# Tuning a minibinder against a PhoU domain-containing protein

The target is a PhoU domain-containing protein from Actinomycetota.

Target sequence: MLQVFALVREALAGATEAFLTGDRDAARALAARDHLIDALHRDLEVVVIEELMQSATATAHRKHLLVSVLRILPELERSGDLAEHIATQAAQGLARWLTPRALSLVAEMGRVGVEMWDIASAAYATRDSSAADRLRARDDEIDDLHVSLTAELAAGNVSIPVAIEMGLVARYFERLGDHAVNVARQLVRLQNV

Starting binder: MDEDDILFSELLFKVFYKRGKYYAERGEGKLAKEFIKRFLKKTKPLSKKIAEKRKEIKEKFGV

Modelled complex:
């Protein structure tokens, strides 16, 4: 599981860096649909279900691990897809039309998003069911950054097409944060199973 | 922690074995190897036991 968390974190960080630097070739490479997490999710779901159905003598600890994979893996898959969507927007070279403040706000959204996924990964590793409030506070920061970015784009007189595409970028960061919060929610639900 | 990592590696072995069998039966064994190579390239071993399991995967599937 932690290796799949690392894939999401690296995809988010890489997509953010490609966006900020205007490296369109790196953005296109990241945006090229790598179905690795999608294929891994589908195959692991089947294997986990088979293990649960065949594990009449399995320990409560083993069953808990199998259910944790089944519940949390979809959040990782969706987050990988969102990171690819950010890379798709970065491949358009949107950073060229942004003010330094708008770029700083995108950089902060990326930094907070990576921190949220580091918190979610650590919470999974330690069975920490208390991470949800910390993650909600960070998710609120992304929402505030989105509001600030919208105001900066309006003040910066960017074209309507650029403003629409940046609205999508901000929404992808918000949804990535929501999925990190959902991981913590699943840990709460699994606490006493 | 080590139990979670060991379990997850066992699940990955089953995934890679099923995928390898599926594509080998269709003469597409290269697709199975490329999937495993991508996973191993994009991920890092998190413990000595995981590093040993990754080595077993490489040897088993010829990657």
């Amino acid at each position: 599981m932690l290796q799949v968390f690392a894939l999401v974190r690296e995809a988010l960080a890489g997509a953010t860096e490609a966006f900020l630097t205007g490296d369109r070739d790196a953005a296109r490479a990241l945006a090229a649909r790598d179905h690795l997490i999608d294929a891994l999710h589908r195959d692991l779901e089947v294997v986990v279900i088979e293990e649960l159905m065949q594990s009449a003598t399995a320990t409560a600890h083993r069953k808990h691990l199998l259910v944790s994979v089944l519940r949390i893996l979809p959040e990782l898959e969706r987050s990988g897809d969102l990171a690819e969507h950010i890379a798709t927007q970065a491949a358009q070279g949107l950073a060229r039309w942004l003010t330094p403040r708008a770029l700083s706000l995108v950089a902060e959204m990326g930094r907070v998003g990576v921190e949220m996924w580091d918190i979610a990964s650590a919470a999974y590793a330690t069975r920490d069911s208390s991470a949800a409030d910390r993650l909600r506070a960070r998710d609120d920061e992304i929402d505030d950054l989105h509001v600030s970015l919208t105001a900066e784009l309006a003040a910066g007189n960017v074209s309507i097409p650029v403003a629409i595409e940046m609205g999508l970028v901000a929404r992808y960061f918000e949804r990535l944060g929501d999925h990190a919060v959902n991981v913590a929610r699943q840990l709460v639900r699994l606490q006493n199973v | 922690m080590d139990e979670d990592d060991i379990l997850f590696s066992e699940l990955l072995f089953k995934v890679f074995y099923k995928r390898g069998k599926y594509y080998a039966e269709r003469g597409e064994g290269k697709l199975a190897k490329e999937f495993i190579k991508r996973f191993l390239k994009k991920t890092k071993p998190l413990s000595k036991k995981i590093a040993e399991k990754r080595k077993e995967i490489k040897e088993k599937f010829g990657v």

Every structure and binding outcome here is predicted by computation, not measured.

## 1. p.Val15Leu

Val15, in the binder's first helix, rests against target Asp43, Leu44 and Val47. Is p.Val15Leu an upgrade over the reference, our best design so far?

Prediction: No, it's a large downgrade. The candidate has no reliable bound position, perhaps because leucine is too big for this spot.

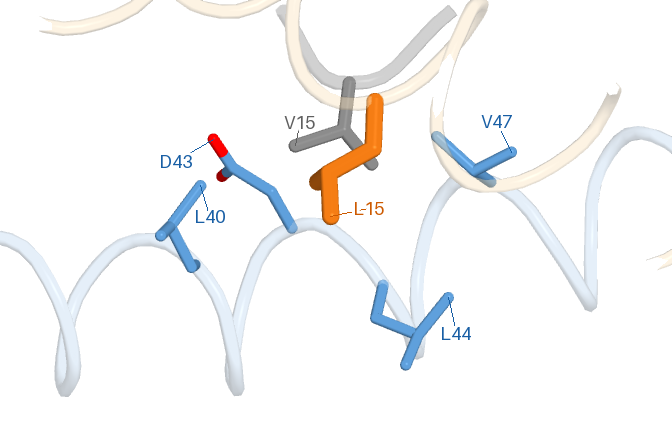
The p.Val15Leu site by target Asp43, Leu44 and Val47, with the old side chain gray, the new orange and target residues blue. These views use one predicted model apiece and draw its polar contacts as dashes; a bond that most other predictions lack is treated as absent in the text.

## 2. p.Leu7Tyr

Binder Leu7, in the first helix, lies against target Leu65 and Leu66. Is p.Leu7Tyr likely to strengthen binding?

Prediction: Yes, greatly. Tyrosine keeps both contacts, reaches target Arg62 and hydrogen-bonds to target Glu51, although binder Glu10 loses its salt bridge to Arg62. A ring tipped with a hydroxyl seems well suited to this greasy patch with a polar rim. This candidate becomes the reference.

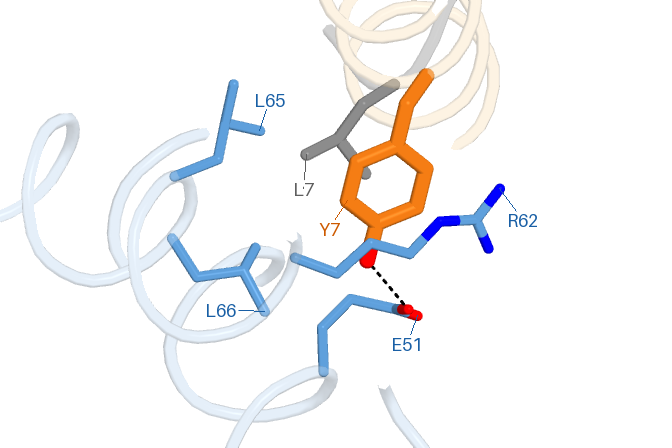
The p.Leu7Tyr site with target Glu51, Arg62, Leu65 and Leu66.

## 3. p.Val15Ala

Binder Val15 still sits on target Asp43, Leu44 and Val47. Would one anticipate p.Val15Ala to bind less well than the reference?

Prediction: Yes, much less well. Alanine no longer reaches Val47, and binder Leu11 loses target Leu66. Given the leucine result, this position appears sensitive to size in both directions.

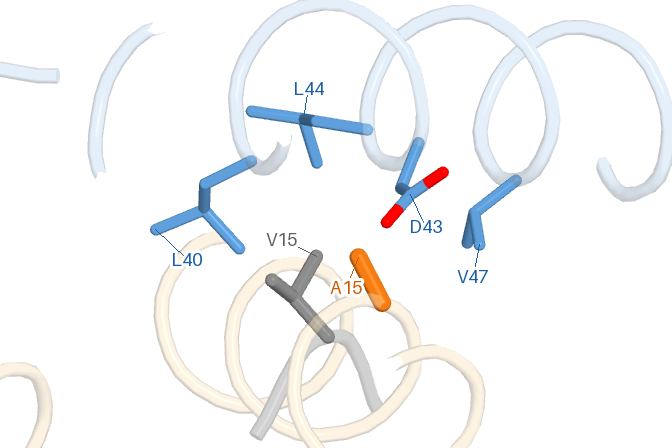
The p.Val15Ala site with target Asp43, Leu44 and Val47.

## 4. p.Tyr23Leu

Tyr23, in the binder's first helix, only grazes target Leu36 and Ala39. Could p.Tyr23Leu boost affinity?

Prediction: No, it likely cuts it sharply. Leucine makes no lasting target contact, and binder Phe35 loses Ala39. Tyrosine's slight contacts hardly explain the drop; it may help hold the binder's helices in place.

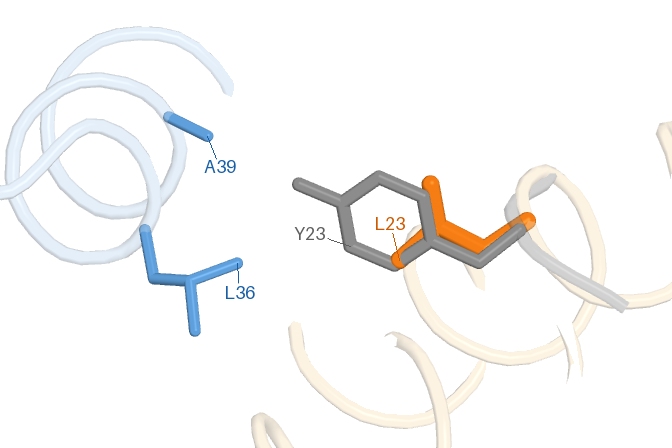
The p.Tyr23Leu site with target Leu36 and Ala39.

## 5. p.Phe35Met

Phe35, in the binder's second helix, covers target Leu36, Ala39 and Leu40. Is p.Phe35Met an upgrade?

Prediction: No, it's a major downgrade. Of those three, methionine keeps only Leu36. A flexible chain probably covers this hydrophobic surface less well than a broad ring.

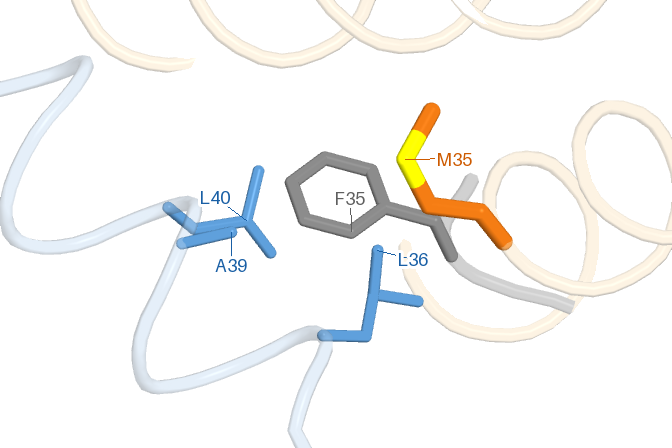
The p.Phe35Met site with target Leu36, Ala39 and Leu40.

## 6. p.Arg19Ser

Arg19, in the binder's first helix, touches target Ala39 and forms a salt bridge with target Asp43. Is p.Arg19Ser likely to strengthen binding?

Prediction: No, it probably weakens it greatly. Serine hydrogen-bonds to Asp43, but the salt bridge and Ala39 contact vanish and the binder shifts. Arginine's reach and charge may both matter.

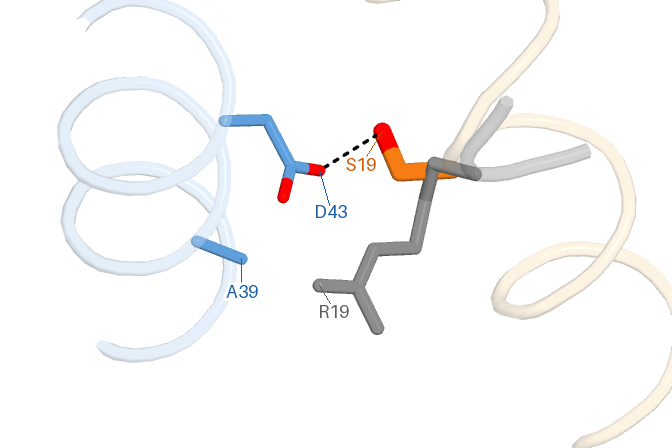
The p.Arg19Ser site with target Ala39 and Asp43.

## 7. p.Lys42Glu

Lys42, in the binder's second helix, leans on target Gln3 and pairs with target Glu10. Would one anticipate weaker binding from p.Lys42Glu?

Prediction: No, comparable binding is anticipated, and the reference stays. Glutamate gives up the salt bridge but still touches Gln3 and hydrogen-bonds to its backbone, which may compensate. Positive charge seems dispensable here.

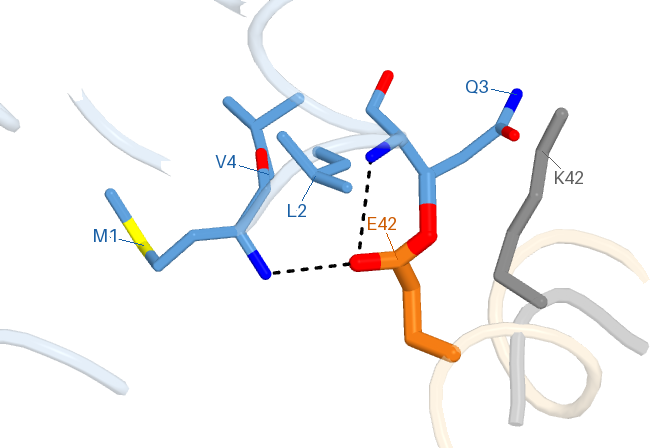
The p.Lys42Glu site with target Met1 through Val4, the old binder overlaid on the new pose.

## 8. p.Phe39Tyr

Phe39, in the binder's second helix, nestles among target Leu7, Leu36, Ile37 and Leu40. Could p.Phe39Tyr boost affinity?

Prediction: No, it likely reduces it. Tyrosine holds none of those contacts steadily. Its hydroxyl is plausibly costly to bury among nonpolar side chains.

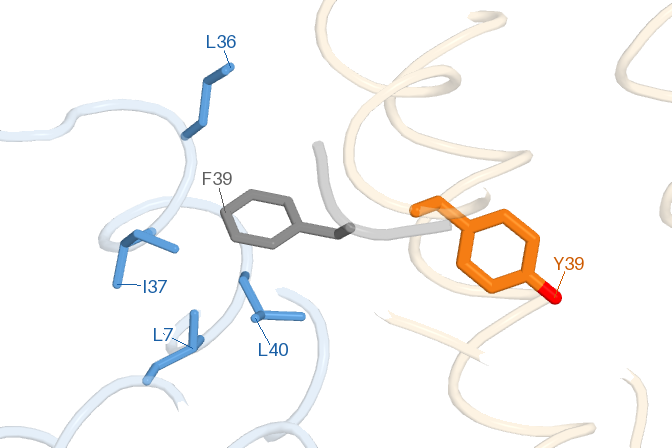
The p.Phe39Tyr site with target Leu7, Leu36, Ile37 and Leu40.

## 9. p.Lys42Arg

Binder Lys42 contacts target Gln3 and forms a salt bridge with target Glu10. Is p.Lys42Arg an upgrade?

Prediction: Yes, it's an upgrade. Arginine preserves both interactions and also lies against target Leu7. Since reversing the charge changed little, that extra packing is the likelier explanation. The new reference carries Tyr7 and Arg42.

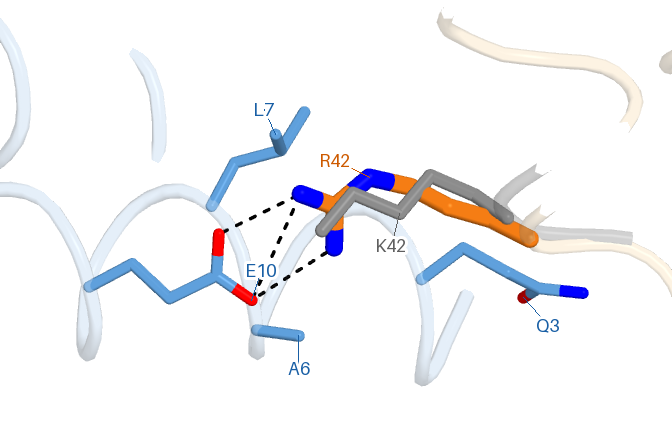
The p.Lys42Arg site with target Gln3, Leu7 and Glu10.

## 10. p.Val15Ala

In the updated reference, binder Val15 again meets target Asp43, Leu44 and Val47. Is p.Val15Ala likely to strengthen binding in this background?

Prediction: No, it probably weakens it severely. The Val47 contact disappears again, suggesting that alanine leaves a gap the improvement elsewhere cannot offset.

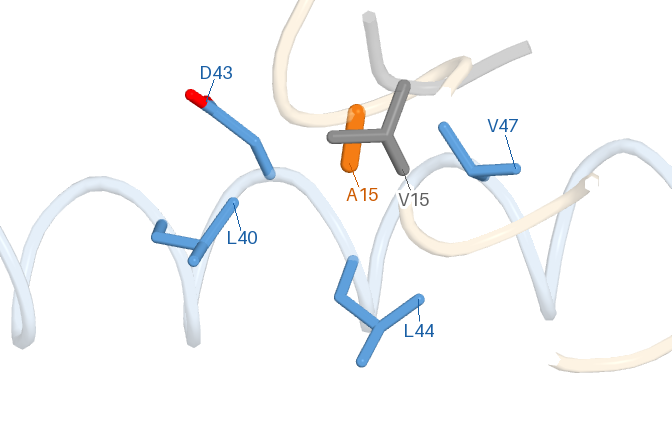
The p.Val15Ala site with target Leu40, Asp43, Leu44 and Val47.

## 11. p.Gly62Asn

Gly62, in the binder's tail, has no lasting contact with the target. Would one anticipate weaker binding from p.Gly62Asn?

Prediction: No, similar binding is anticipated. Asparagine also stays clear of the target, presumably why little changes. The reference keeps glycine.

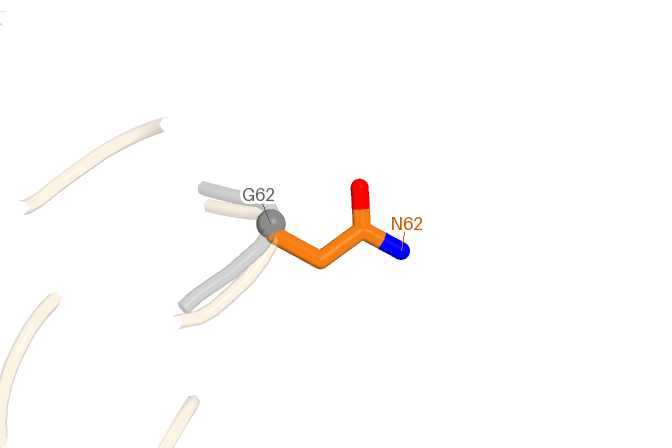
The p.Gly62Asn site, with no target residue near enough to draw.

## 12. p.Asp4Thr

Asp4, early in the binder's first helix, touches target His61 and Leu65, hydrogen-bonds to His61 and forms a salt bridge with target Arg127. Could p.Asp4Thr boost affinity?

Prediction: No, it likely lowers it. Threonine retains the hydrogen bond and the Leu65 contact but packs less against His61 and cannot form the salt bridge. The missing negative charge is a likely cause.

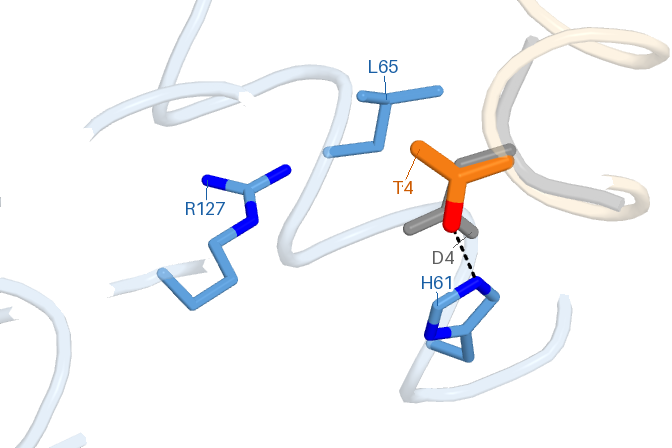
The p.Asp4Thr site with target His61, Leu65 and Arg127.

## 13. p.Phe8Leu

Phe8, in the binder's first helix, spans target Met1, Gln3, Leu44 and Val69. Is p.Phe8Leu an upgrade?

Prediction: No, it's a steep downgrade. Leucine trades all four for target Leu65, which binder Tyr7 loses. It appears too small to fill the ring's space.

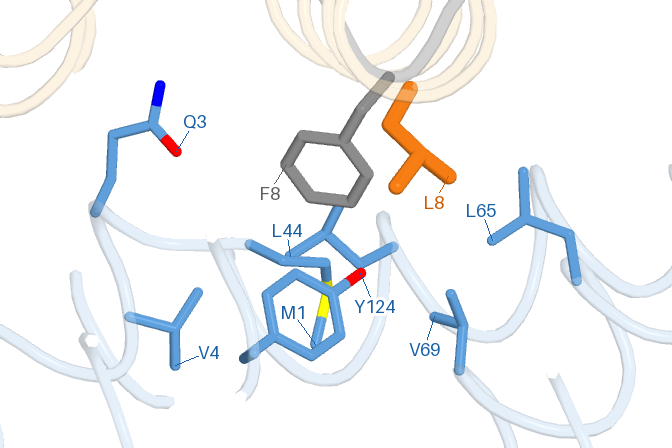
The p.Phe8Leu site with target Met1, Gln3, Leu44, Leu65 and Val69.

## 14. p.Leu11Thr

Leu11, in the binder's first helix, fits against target Val47, Glu51 and Leu66. Is p.Leu11Thr likely to strengthen binding?

Prediction: No, it probably weakens it drastically. No dependable bound arrangement emerges. Shorter, more polar threonine may leave this largely hydrophobic site underfilled.

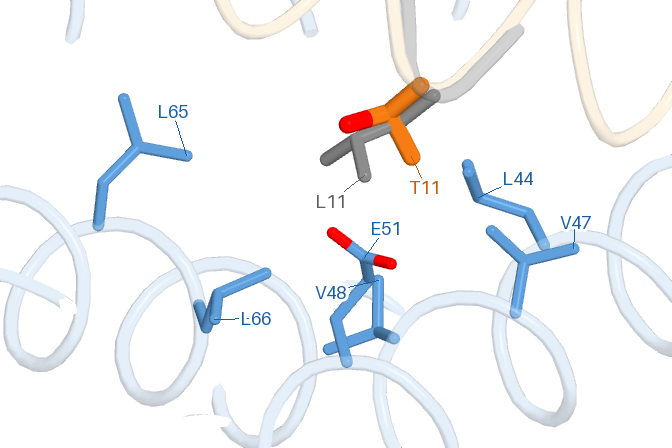
The p.Leu11Thr variant overlaid on the earlier pose, with target Val47, Glu51 and Leu66.

## 15. p.Arg19Asn

Binder Arg19 touches target Ala39 and pairs with target Asp43, but lies near the target's like-charged Arg42. Would one anticipate weaker binding from p.Arg19Asn?

Prediction: Yes, far weaker. Asparagine avoids the like-charge encounter and hydrogen-bonds to Asp43, yet several second-helix contacts disappear. As with serine, a short neutral side chain seems a poor replacement for the salt bridge.

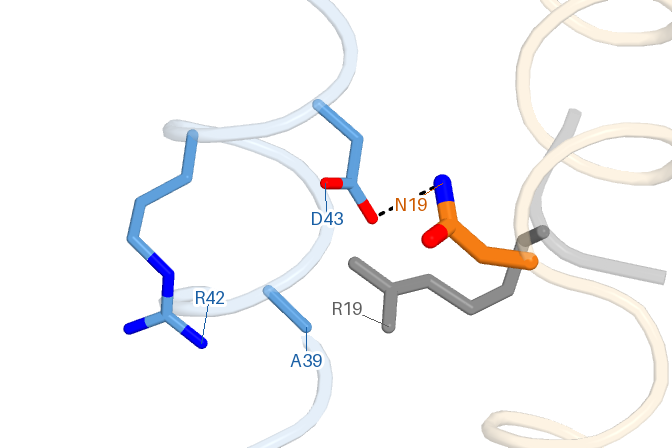
The p.Arg19Asn site with target Ala39, Arg42 and Asp43.

## 16. p.Val15Arg

Binder Val15 sits against target Asp43, Leu44 and Val47. Could p.Val15Arg boost affinity?

Prediction: No, it likely reduces it heavily. Despite the nearby aspartate, the candidate finds no convincing bound position. Like leucine, arginine is probably too bulky.

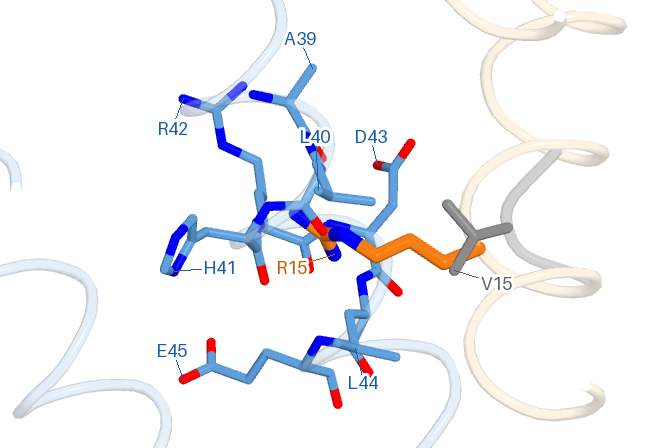
The p.Val15Arg variant overlaid on the earlier pose, with target Leu40, Asp43 and Leu44.

## 17. p.Met1Gln

Met1, at the binder's tip, only brushes target Ala125. Is p.Met1Gln an upgrade?

Prediction: No, it's a sideways move, and the reference stays. Glutamine skims target Ala125 and Thr126, contacts probably too light to matter.

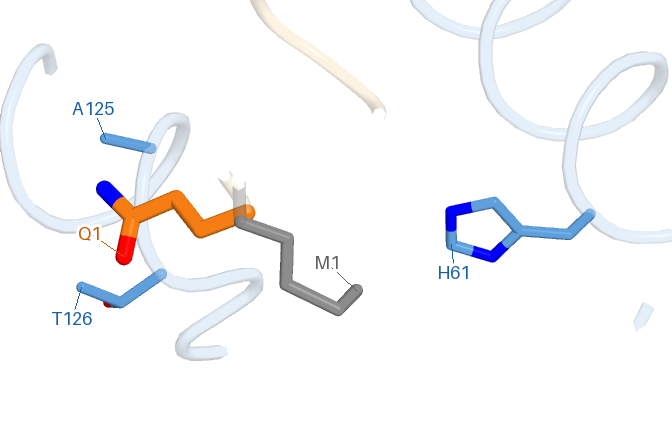
The p.Met1Gln site with target Ala125 and Thr126.

## What this target wants

The best design is candidate 9, combining p.Leu7Tyr and p.Lys42Arg. It is predicted to bind far better than the start, with a confidently modelled interface.

Final binder: MDEDDIYFSELLFKVFYKRGKYYAERGEGKLAKEFIKRFLKRTKPLSKKIAEKRKEIKEKFGV

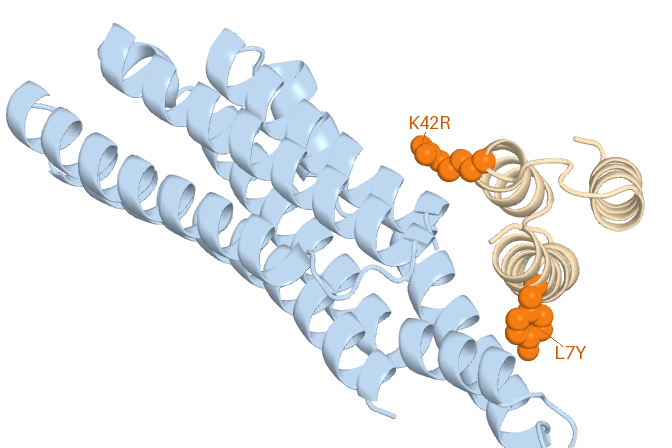
The final complex, target pale blue and binder pale orange, with the substituted side chains as orange spheres.

The predictions favor closely fitted hydrophobic side chains on both binder helices. The first needs a large ring at Phe8, Leu11 against target Val47 and Leu66, and compact Val15 beside target Leu44. On the second, Phe35 and Phe39 cover the patch around target Leu36 and Leu40.

At the edges, they favor residues that combine packing with a polar partner: binder Tyr7 with target Glu51, binder Asp4 with target His61 and Arg127, binder Arg19 with target Asp43, and binder Arg42 with target Glu10. Binder Lys14, Lys18 and Arg38 add modelled salt bridges but were not varied.

In the binder, the predictions argue against resizing Val15, shrinking Phe8, Leu11 or Phe35, adding a hydroxyl to Phe39, neutralizing Asp4 or Arg19, and swapping Tyr23 for leucine despite its light contact. Positions 1 and 62 each tolerate the one substitution tried.